The target is the polymer-forming cytoskeletal protein from Acinetobacter baumannii.

Target sequence: MIQRFLKLFNRKPSEIKINGKSYHGSNVVIQDDGIFIDGGCVQGLSPKIEVVINGDCDSVDTTSGNVRIEGNVGDISTVSGNVTCGDVTGDIETVTGDVRARVIKGDIETLSGDVTTR

Starting minibinder: SMSLLDKIRLLMREMMKQIAQANVKSPESLAKVLAPFKDALKEVVAESGQVSEETARKLEELLAQIDNPSESTIDLIYEISDAAEKEAEANQ

Predicted starting complex, target first:
């Protein structure tokens, strides 16, 4: 219980650039019908989605959109999108998407995607 | 490396998550949600390992439906997921 409280206290939104347009939030979901930040839709469909997060974030969940996180991230889930980030403090799940991280502290589950460290 | 059973559990979990997140409302939208999983499903169906014949047969059935799915395809995904989770618990 104390860790949930401390997580809420330490939550700091980061700048999120989606195809060059700036937003703020901590949780990014990229789906075929839209991009959602903290549960709110911020963009509709796009033929190519590039997301850059300037700072830390709590989670990234992408189907096929690629995400670059300049800071650290909690949980990563991807189907076929590629994710590049700093340290991963949570878990990684990927089907075919690749994840490149600095340090991975949690569990890694991958079907055929590459999870590598730098 | 993951066992075949663990790969099946991961694949079904991700399919169910994407179905829920996409708020699927039509067979066409379901097909779009499932399309990214087709290659992974082919790999799982082709891999030999310790999984029941029933689970293997259901996976083949899912692969046959993945390009033209229906609401019963969702039921099949949940059935496979439930069976794989129970097999994993029994193996502990």
């Amino acid at each position: 219980m104390i860790q949930r409280f401390l997580k809420l206290f330490n939550r700091k939104p980061s700048e999120i650039k989606i195809n060059g347009k700036s937003y703020h939030g901590s949780n990014v979901v990229i789906q075929d019908d839209g991009i959602f930040i903290d549960g709110g839709c911020v963009q509709g469909l796009s033929p190519k989605i590039e997301v850059v997060i300037n700072g830390d974030c709590d989670s990234v969940d992408t189907t096929s959109g690629n995400v670059r996180i300049e800071g650290n991230v909690g949980d990563i889930s991807t189907v076929s999108g590629n994710v590049t980030c700093g340290d991963v403090t949570g878990d990684i799940e990927t089907v075919t998407g690749d994840v490149r991280a600095r340090v991975i502290k949690g569990d890694i589950e991958t079907l055929s995607g590459d999870v590598t460290t730098r | 490396s993951m066992s075949l059973l663990d790969k099946i559990r991961l694949l079904m979990r991700e399919m169910m998550k994407q179905i829920a997140q996409a708020n699927v409302k039509s067979p066409e939208s379901l097909a779009k949600v499932l399309a990214p999983f087709k290659d992974a499903l082919k790999e799982v169906v082709a891999e030999s390992g310790q999984v029941s014949e029933e689970t293997a047969r259901k996976l083949e059935e899912l692969l046959a439906q993945i390009d033209n799915p229906s609401e019963s395809t969702i039921d099949l995904i949940y059935e496979i997921s439930d069976a794989a989770e129970k097999e994993a618990e029994a193996n502990q």

Every structure and effect on binding here was a computational call, based on how a model judged the interface, and none was measured.

## E14Q

The E14Q substitution seemed to help predicted binding a great deal. In the binder's first helix, E14 had hydrogen-bonded to target S77 and rested against V95, but it also sat near the like-charged target E93. Glutamine, similar in size but neutral, kept the S77 and V95 contacts and added a hydrogen bond to E93. Trading repulsion for attraction probably explained the gain, and this mutant became the baseline.

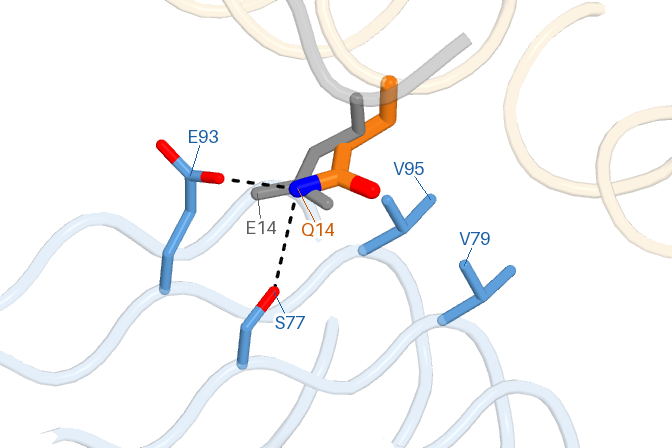
E14Q near target S77, V79, E93 and V95, with the old side chain gray, the new one orange and target residues blue. In every panel, a dashed line is a polar contact in that particular model; the text counts only contacts that most of the models share.

## K17R and F37K

In silico, the K17R/F37K mutant's affinity fell far below the baseline's, and the model could not place it reliably. Binder K17 had formed a salt bridge with target D61 and a hydrogen bond to S77, while F37, in the second helix, lay against target V79. Arginine preserved the charge, whereas lysine put a charge in place of a nonpolar ring. The latter looked more disruptive, but the two were not separated.

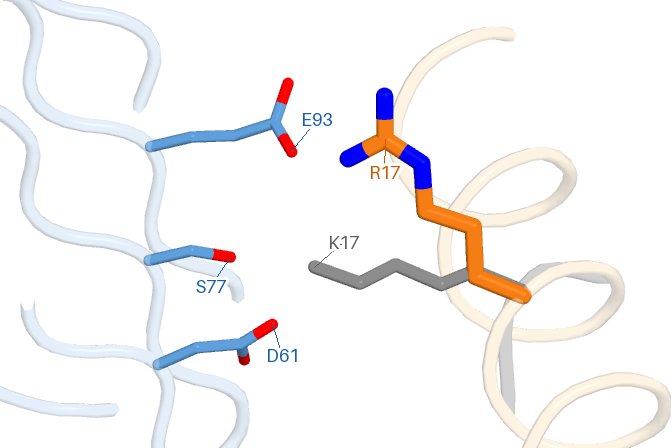
K17R near target D61, S77 and E93, with the mutant laid onto the earlier design's pose.

## P36E and V44I

With P36E and V44I, predicted binding stayed about where it was. In the second helix, P36 had only grazed target V79. Glutamate reached target T63 and hydrogen-bonded to S80, but also approached the acidic D32, so gain and repulsion may have cancelled. Binder I44 leaned on target L111 as valine had. The baseline stood.

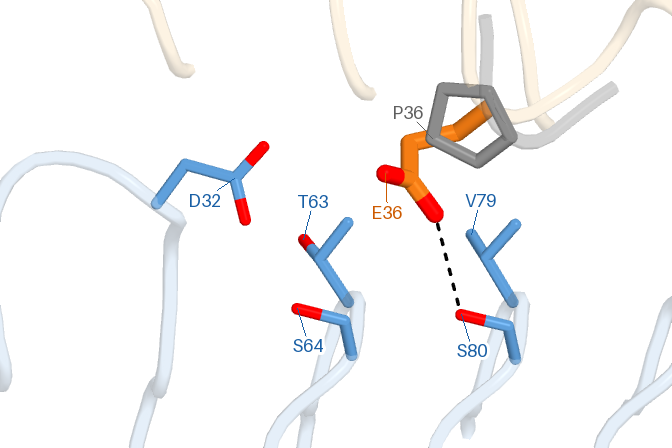
P36E near target D32, T63, V79 and S80.

## M2H and Q18T

Introducing M2H and Q18T brought a decline in predicted binding. M2, in the binder's N-terminal loop, had lain against target E109 and T110, and histidine kept only T110. In the first helix, Q18 had hydrogen-bonded to target T63 and touched V79, both of which the shorter threonine scarcely reached. Either loss could have mattered, and neither substitution was kept.

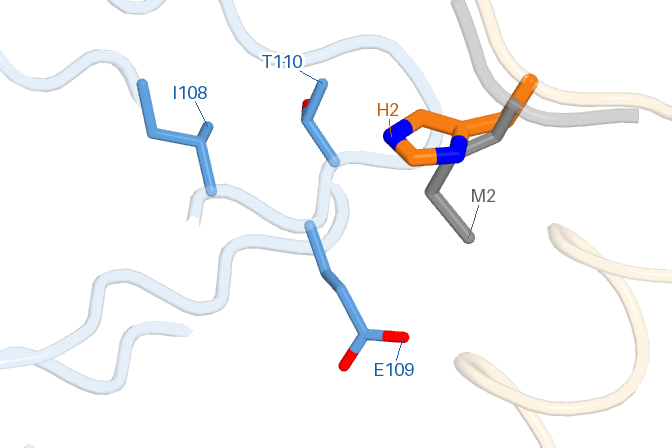
M2H near target I108, E109 and T110.

## L10F, L11M and F37A

The binder bearing L10F, L11M and F37A was predicted to stick far worse than the baseline, with no dependable bound arrangement. In the first helix, L10 had nestled among target E93, E109, T110 and L111, and L11 had also met L111. Reshaping both while removing the F37 ring from target V79 plausibly disturbed too much nonpolar contact, though no single substitution could be blamed.

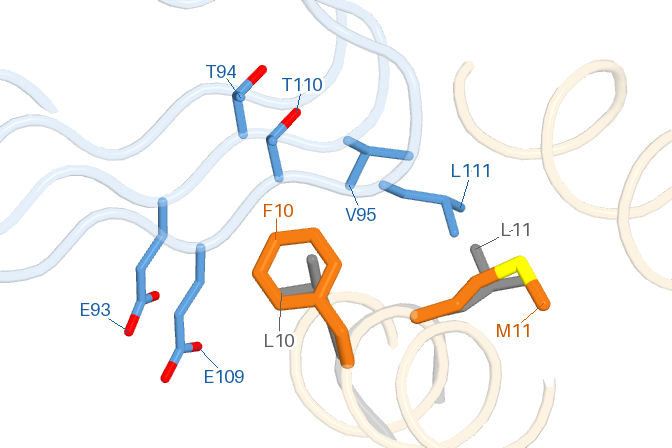
L10F and L11M near target E93, V95, E109, T110 and L111.

## Q18E and A35K

With Q18E and A35K, the binder's modelled hold on the target loosened. E18 kept glutamine's hydrogen bond to target T63 and its contact with V79, but brought a negative charge near target D61. Position 35, in the second helix, made no lasting contact as either residue. Repulsion was thus the likelier cause, echoing the original E14, and the baseline remained.

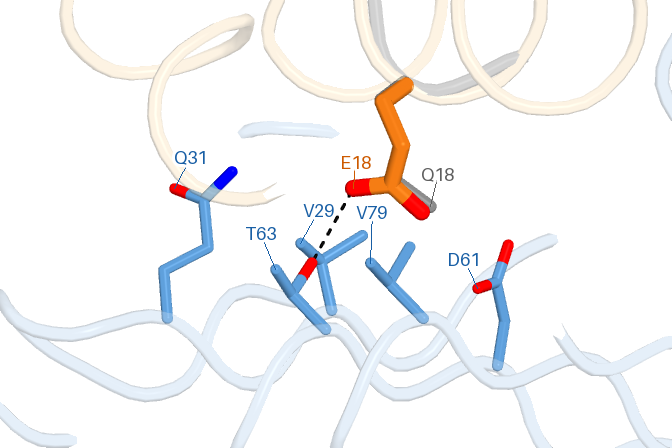
Q18E near target Q31, D61, T63 and V79, with the old binder laid onto the new pose.

## A22S

The A22S substitution seemed to do essentially nothing to predicted binding. Neither alanine nor serine at this first-helix position engaged the target consistently, so the added hydroxyl apparently had no partner there. It was not carried forward.

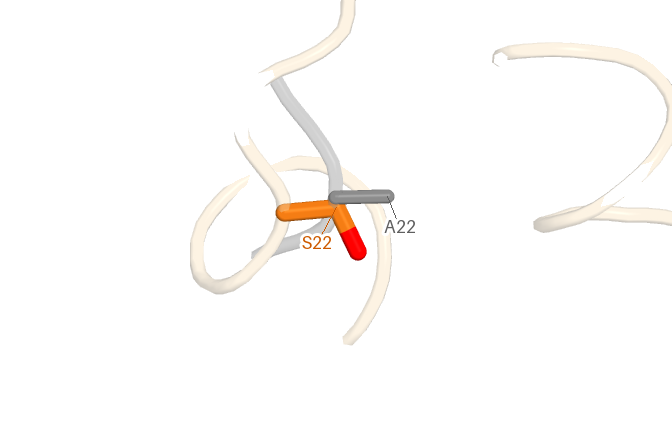
A22S, with no target residue close enough to be drawn.

## L10R and V44L

The computed affinity of the L10R/V44L mutant dropped far below the baseline's, and its placement on the target was uncertain. Binder L10 and V44 had both touched target L111. Arginine offered a positive charge to nearby target E93 and E109, but perhaps could not replace leucine's compact nonpolar surface. Leucine at 44 was the milder substitution, though it might also have contributed.

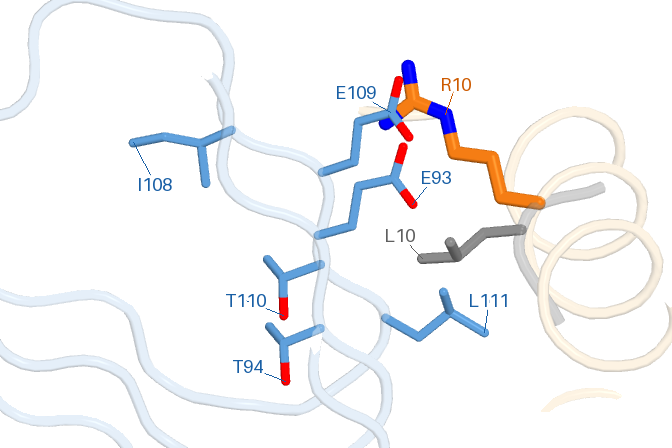
L10R near target E93, E109, T110 and L111.

## Q14F, Q21R and A40G

With Q14F, Q21R and A40G, predicted binding went up. F14 gave up glutamine's hydrogen bonds and lay against target V79, E93 and V95. At the far end of the first helix, Q21 had only brushed target Q31 and D61 in the baseline, whereas arginine rested on Q31 and formed a salt bridge with D61. In the second helix, G40 largely surrendered alanine's contact with target L111.

Elsewhere, binder P36 settled against target V79, L10 lost E93 and T110, and Q18 lost its hydrogen bond to T63. The added nonpolar contact and salt bridge plausibly outweighed the losses, but credit could not be divided. All three substitutions entered the baseline.

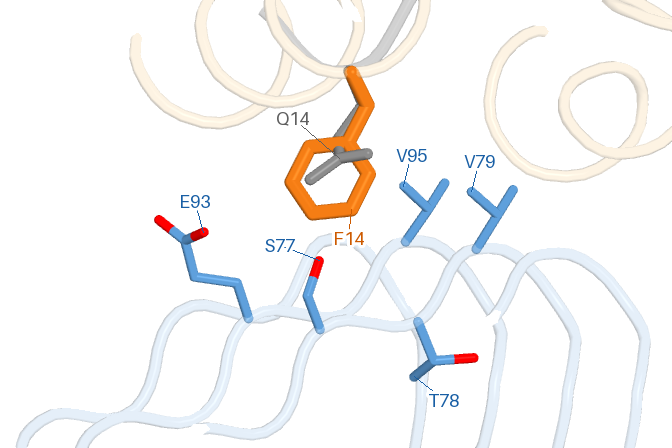
Q14F near target S77, V79, E93 and V95.

## L10W and R13L

Introducing L10W and R13L reduced predicted binding. Where binder L10 had touched target V95 and E109, tryptophan spread over E93, T94, T110 and L111 as well. However, leucine at 13, a turn along the helix, lost arginine's salt bridges to target E93 and E109. Binder K17 also left D61 and S77 for E93. The broader contact apparently did not repay these polar losses, and the pair was dropped.

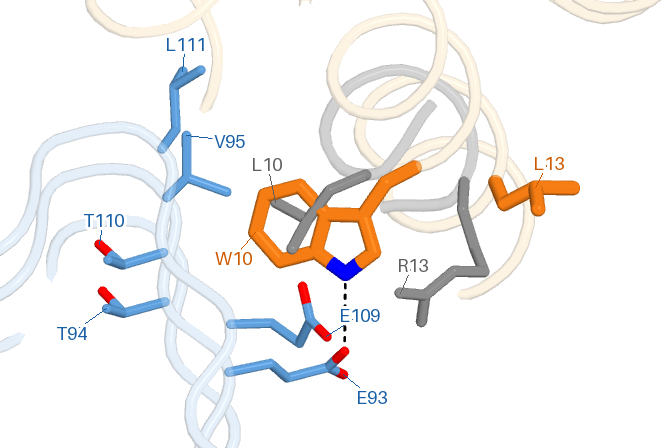
L10W and R13L near target E93, V95, E109 and L111.

## L10R and K17R

The binder carrying L10R and K17R was expected to stick far worse than the baseline. R10 gained a salt bridge with target E109 but lost leucine's contact with V95, and binder L11 came away from L111. R17 kept the hydrogen bond to target S77 but paired with E93 instead of D61. New salt bridges thus seemed a poor exchange for the earlier contacts, although neither arginine was tried alone.

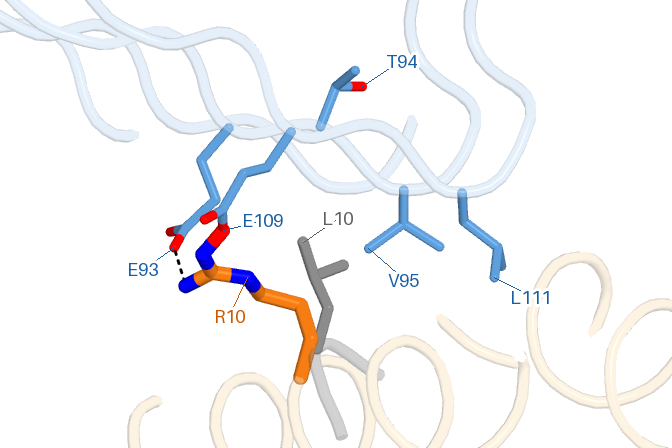
L10R near target E93, V95, E109 and L111.

## F37W

With F37W, the binder's predicted grip weakened sharply, and the model found no convincing way to seat it. F37 had rested on target V79 and V95, and tryptophan's larger ring system may not have fitted there. This substitution came alone. With the earlier lysine and alanine mutants, it suggested that the site needed phenylalanine's size as well as its nonpolar character.

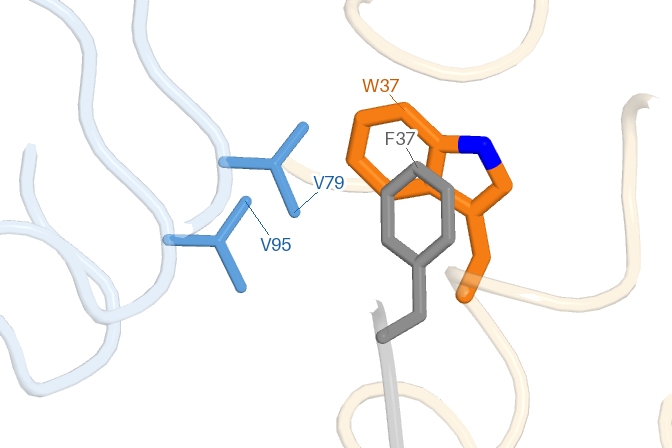
F37W near target V79 and V95.

## F14W and D39E

The F14W and D39E substitutions seemed to hurt predicted binding badly. Tryptophan kept target V79 and V95 but left E93 for S77 and T78. Meanwhile, binder K17 lost its hydrogen bond to S77, and L10 lost contact with E109. Position 39, in the second helix, only skimmed target T96 as either residue, so crowding by tryptophan was the more plausible cause. The baseline was unchanged.

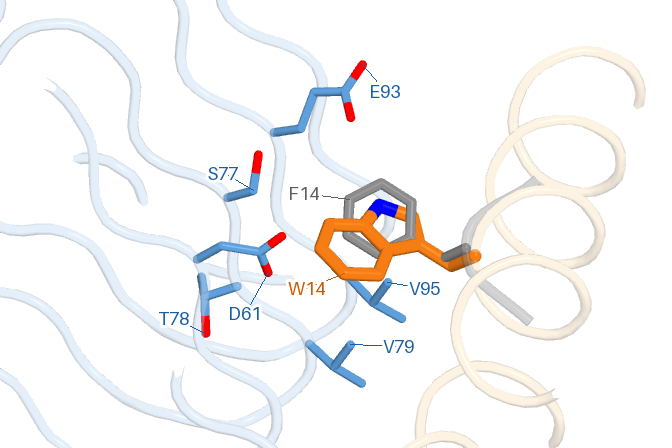
F14W near target S77, T78, V79, E93 and V95.

## R21H and K32F

In silico, the R21H/K32F mutant's affinity declined relative to the baseline. Histidine touched and hydrogen-bonded to target Q31, but, being shorter and mostly neutral, lacked arginine's salt bridge to D61. In the second helix, F32 pressed against target D32, which lysine had hardly reached, while binder L10 lost E109. A ring beside an acid probably offered little in return for the salt bridge, and neither substitution was kept.

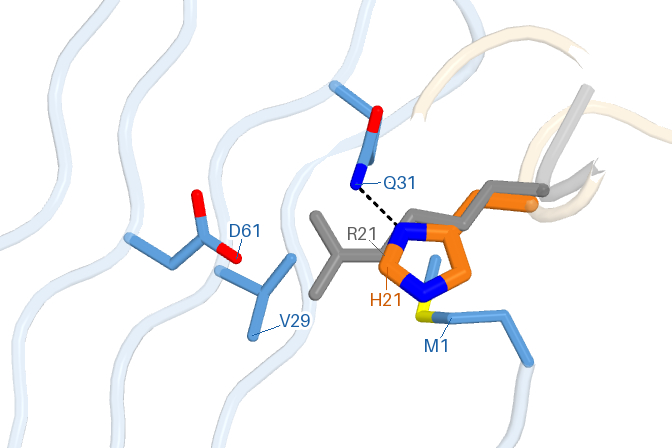
R21H near target V29, Q31 and D61.

## F14M and E43D

With F14M and E43D, predicted binding rose. Methionine kept phenylalanine's contacts with target E93 and V95 and let go of V79. In the second helix, E43 had only skirted target L111 and S112, whereas the shorter aspartate hydrogen-bonded to S112. Binder L10 regained T110, L11 reached V95, and K17 added a salt bridge with E93. Flexible methionine may have let the helix settle, or the new hydrogen bond may have helped. Both substitutions joined the baseline.

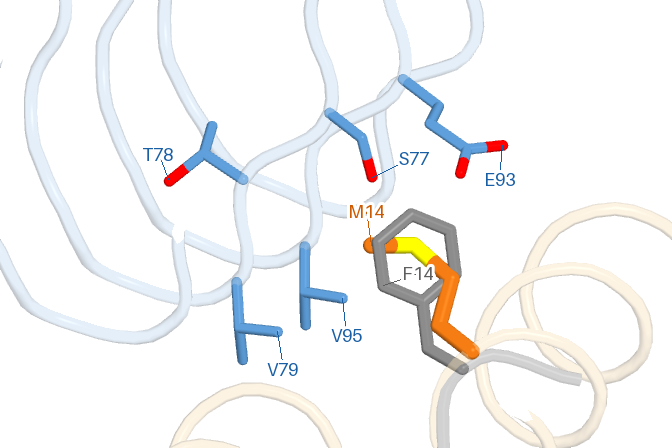
F14M near target V79, E93 and V95.

## L10I

Introducing L10I lowered predicted binding. Binder L10 had lain against target E109 and T110, and isoleucine retained only E109. The two side chains are isomers of similar hydrophobicity, so shape was the likely issue, with isoleucine branching closer to the backbone. Leucine stayed.

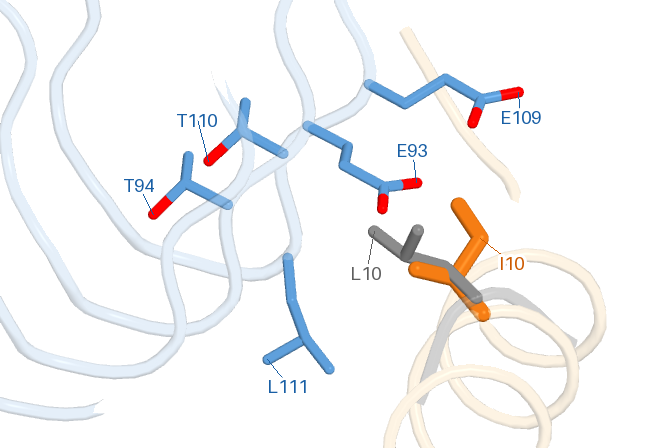
L10I near target E109, T110 and L111.

## M14H and G40F

The binder bearing M14H and G40F was predicted to stick far worse than the baseline, and no trustworthy complex emerged. Histidine put a rigid polar ring where methionine had met target E93 and V95. Phenylalanine added bulk where glycine had sat just off target V95, T96 and L111. A clash at 40 was plausible, especially as 14 had accepted both a polar residue and a ring before, but the cause remained unresolved.

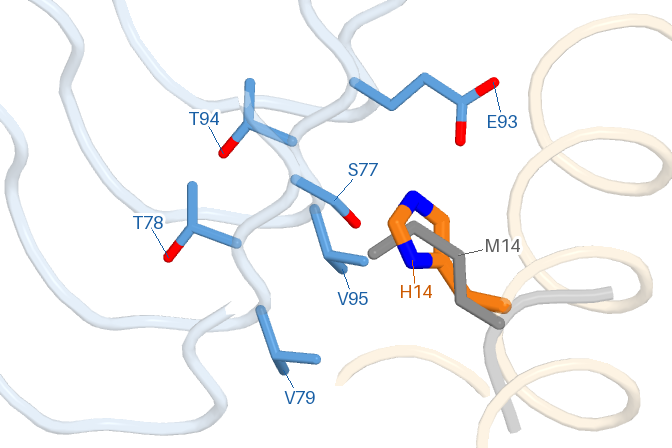
M14H near target S77, E93 and V95.

## K7E, R21K and G40D

With K7E, R21K and G40D, the modelled hold loosened greatly. In the first helix, E7 still touched target L111, and K21 preserved arginine's contact with Q31 and salt bridge to D61. D40 reached target V95 and hydrogen-bonded to S112, but binder D43 lost its own bond to S112, L11 lost V95 and P36 lost V79. Aspartate may have unsettled this patch, and extra negative charge probably suited the acidic target poorly, though the contacts did not clearly explain so large a drop. The baseline stood.

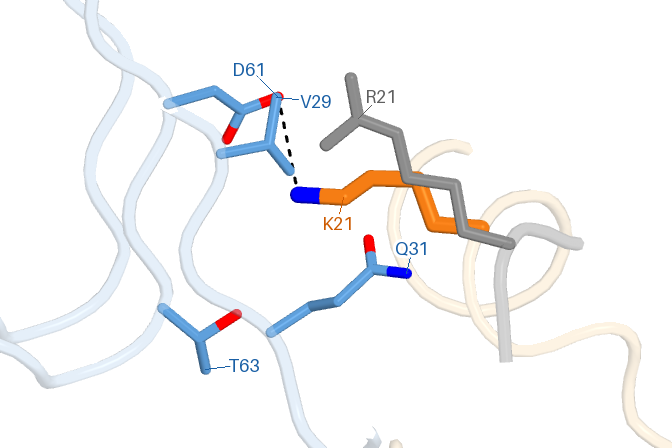
R21K near target Q31 and D61.

## The final design

The best design came from the F14M/E43D mutant. It differed from the start by E14M, Q21R, A40G and E43D, had a confidently modelled interface, and was predicted to bind far better.

Final sequence: SMSLLDKIRLLMRMMMKQIARANVKSPESLAKVLAPFKDGLKDVVAESGQVSEETARKLEELLAQIDNPSESTIDLIYEISDAAEKEAEANQ

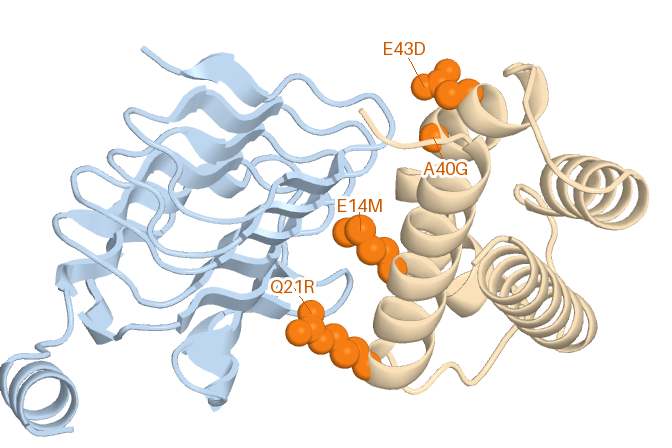
The final complex, with the target pale blue, the binder pale orange and side chains that differ from the start as orange spheres.

## What this target wanted

The predictions favored closely fitted nonpolar side chains over target V79, V95 and L111, supplied by binder L11, M14, P36, F37 and V44, with M2 and L10 against target E109 and T110. The clearest preferences, from single substitutions, were for leucine over isoleucine at 10, phenylalanine over tryptophan at 37, and glutamine over glutamate at 14. The strongest designs had phenylalanine or, better, methionine at 14, always alongside other substitutions.

They also favored positive charges facing the target's acids: binder R13 toward E93 and E109, K17 toward D61 and E93, and R21 toward D61. A small residue at 40 and an aspartate at 43, bonded to target S112, accompanied the gains.

The predictions argued against acids at binder positions 14 and 18, tryptophan at 14 or 37, arginine at 10 or 17, and bulk or charge at 40, although most of these were seen only in combination.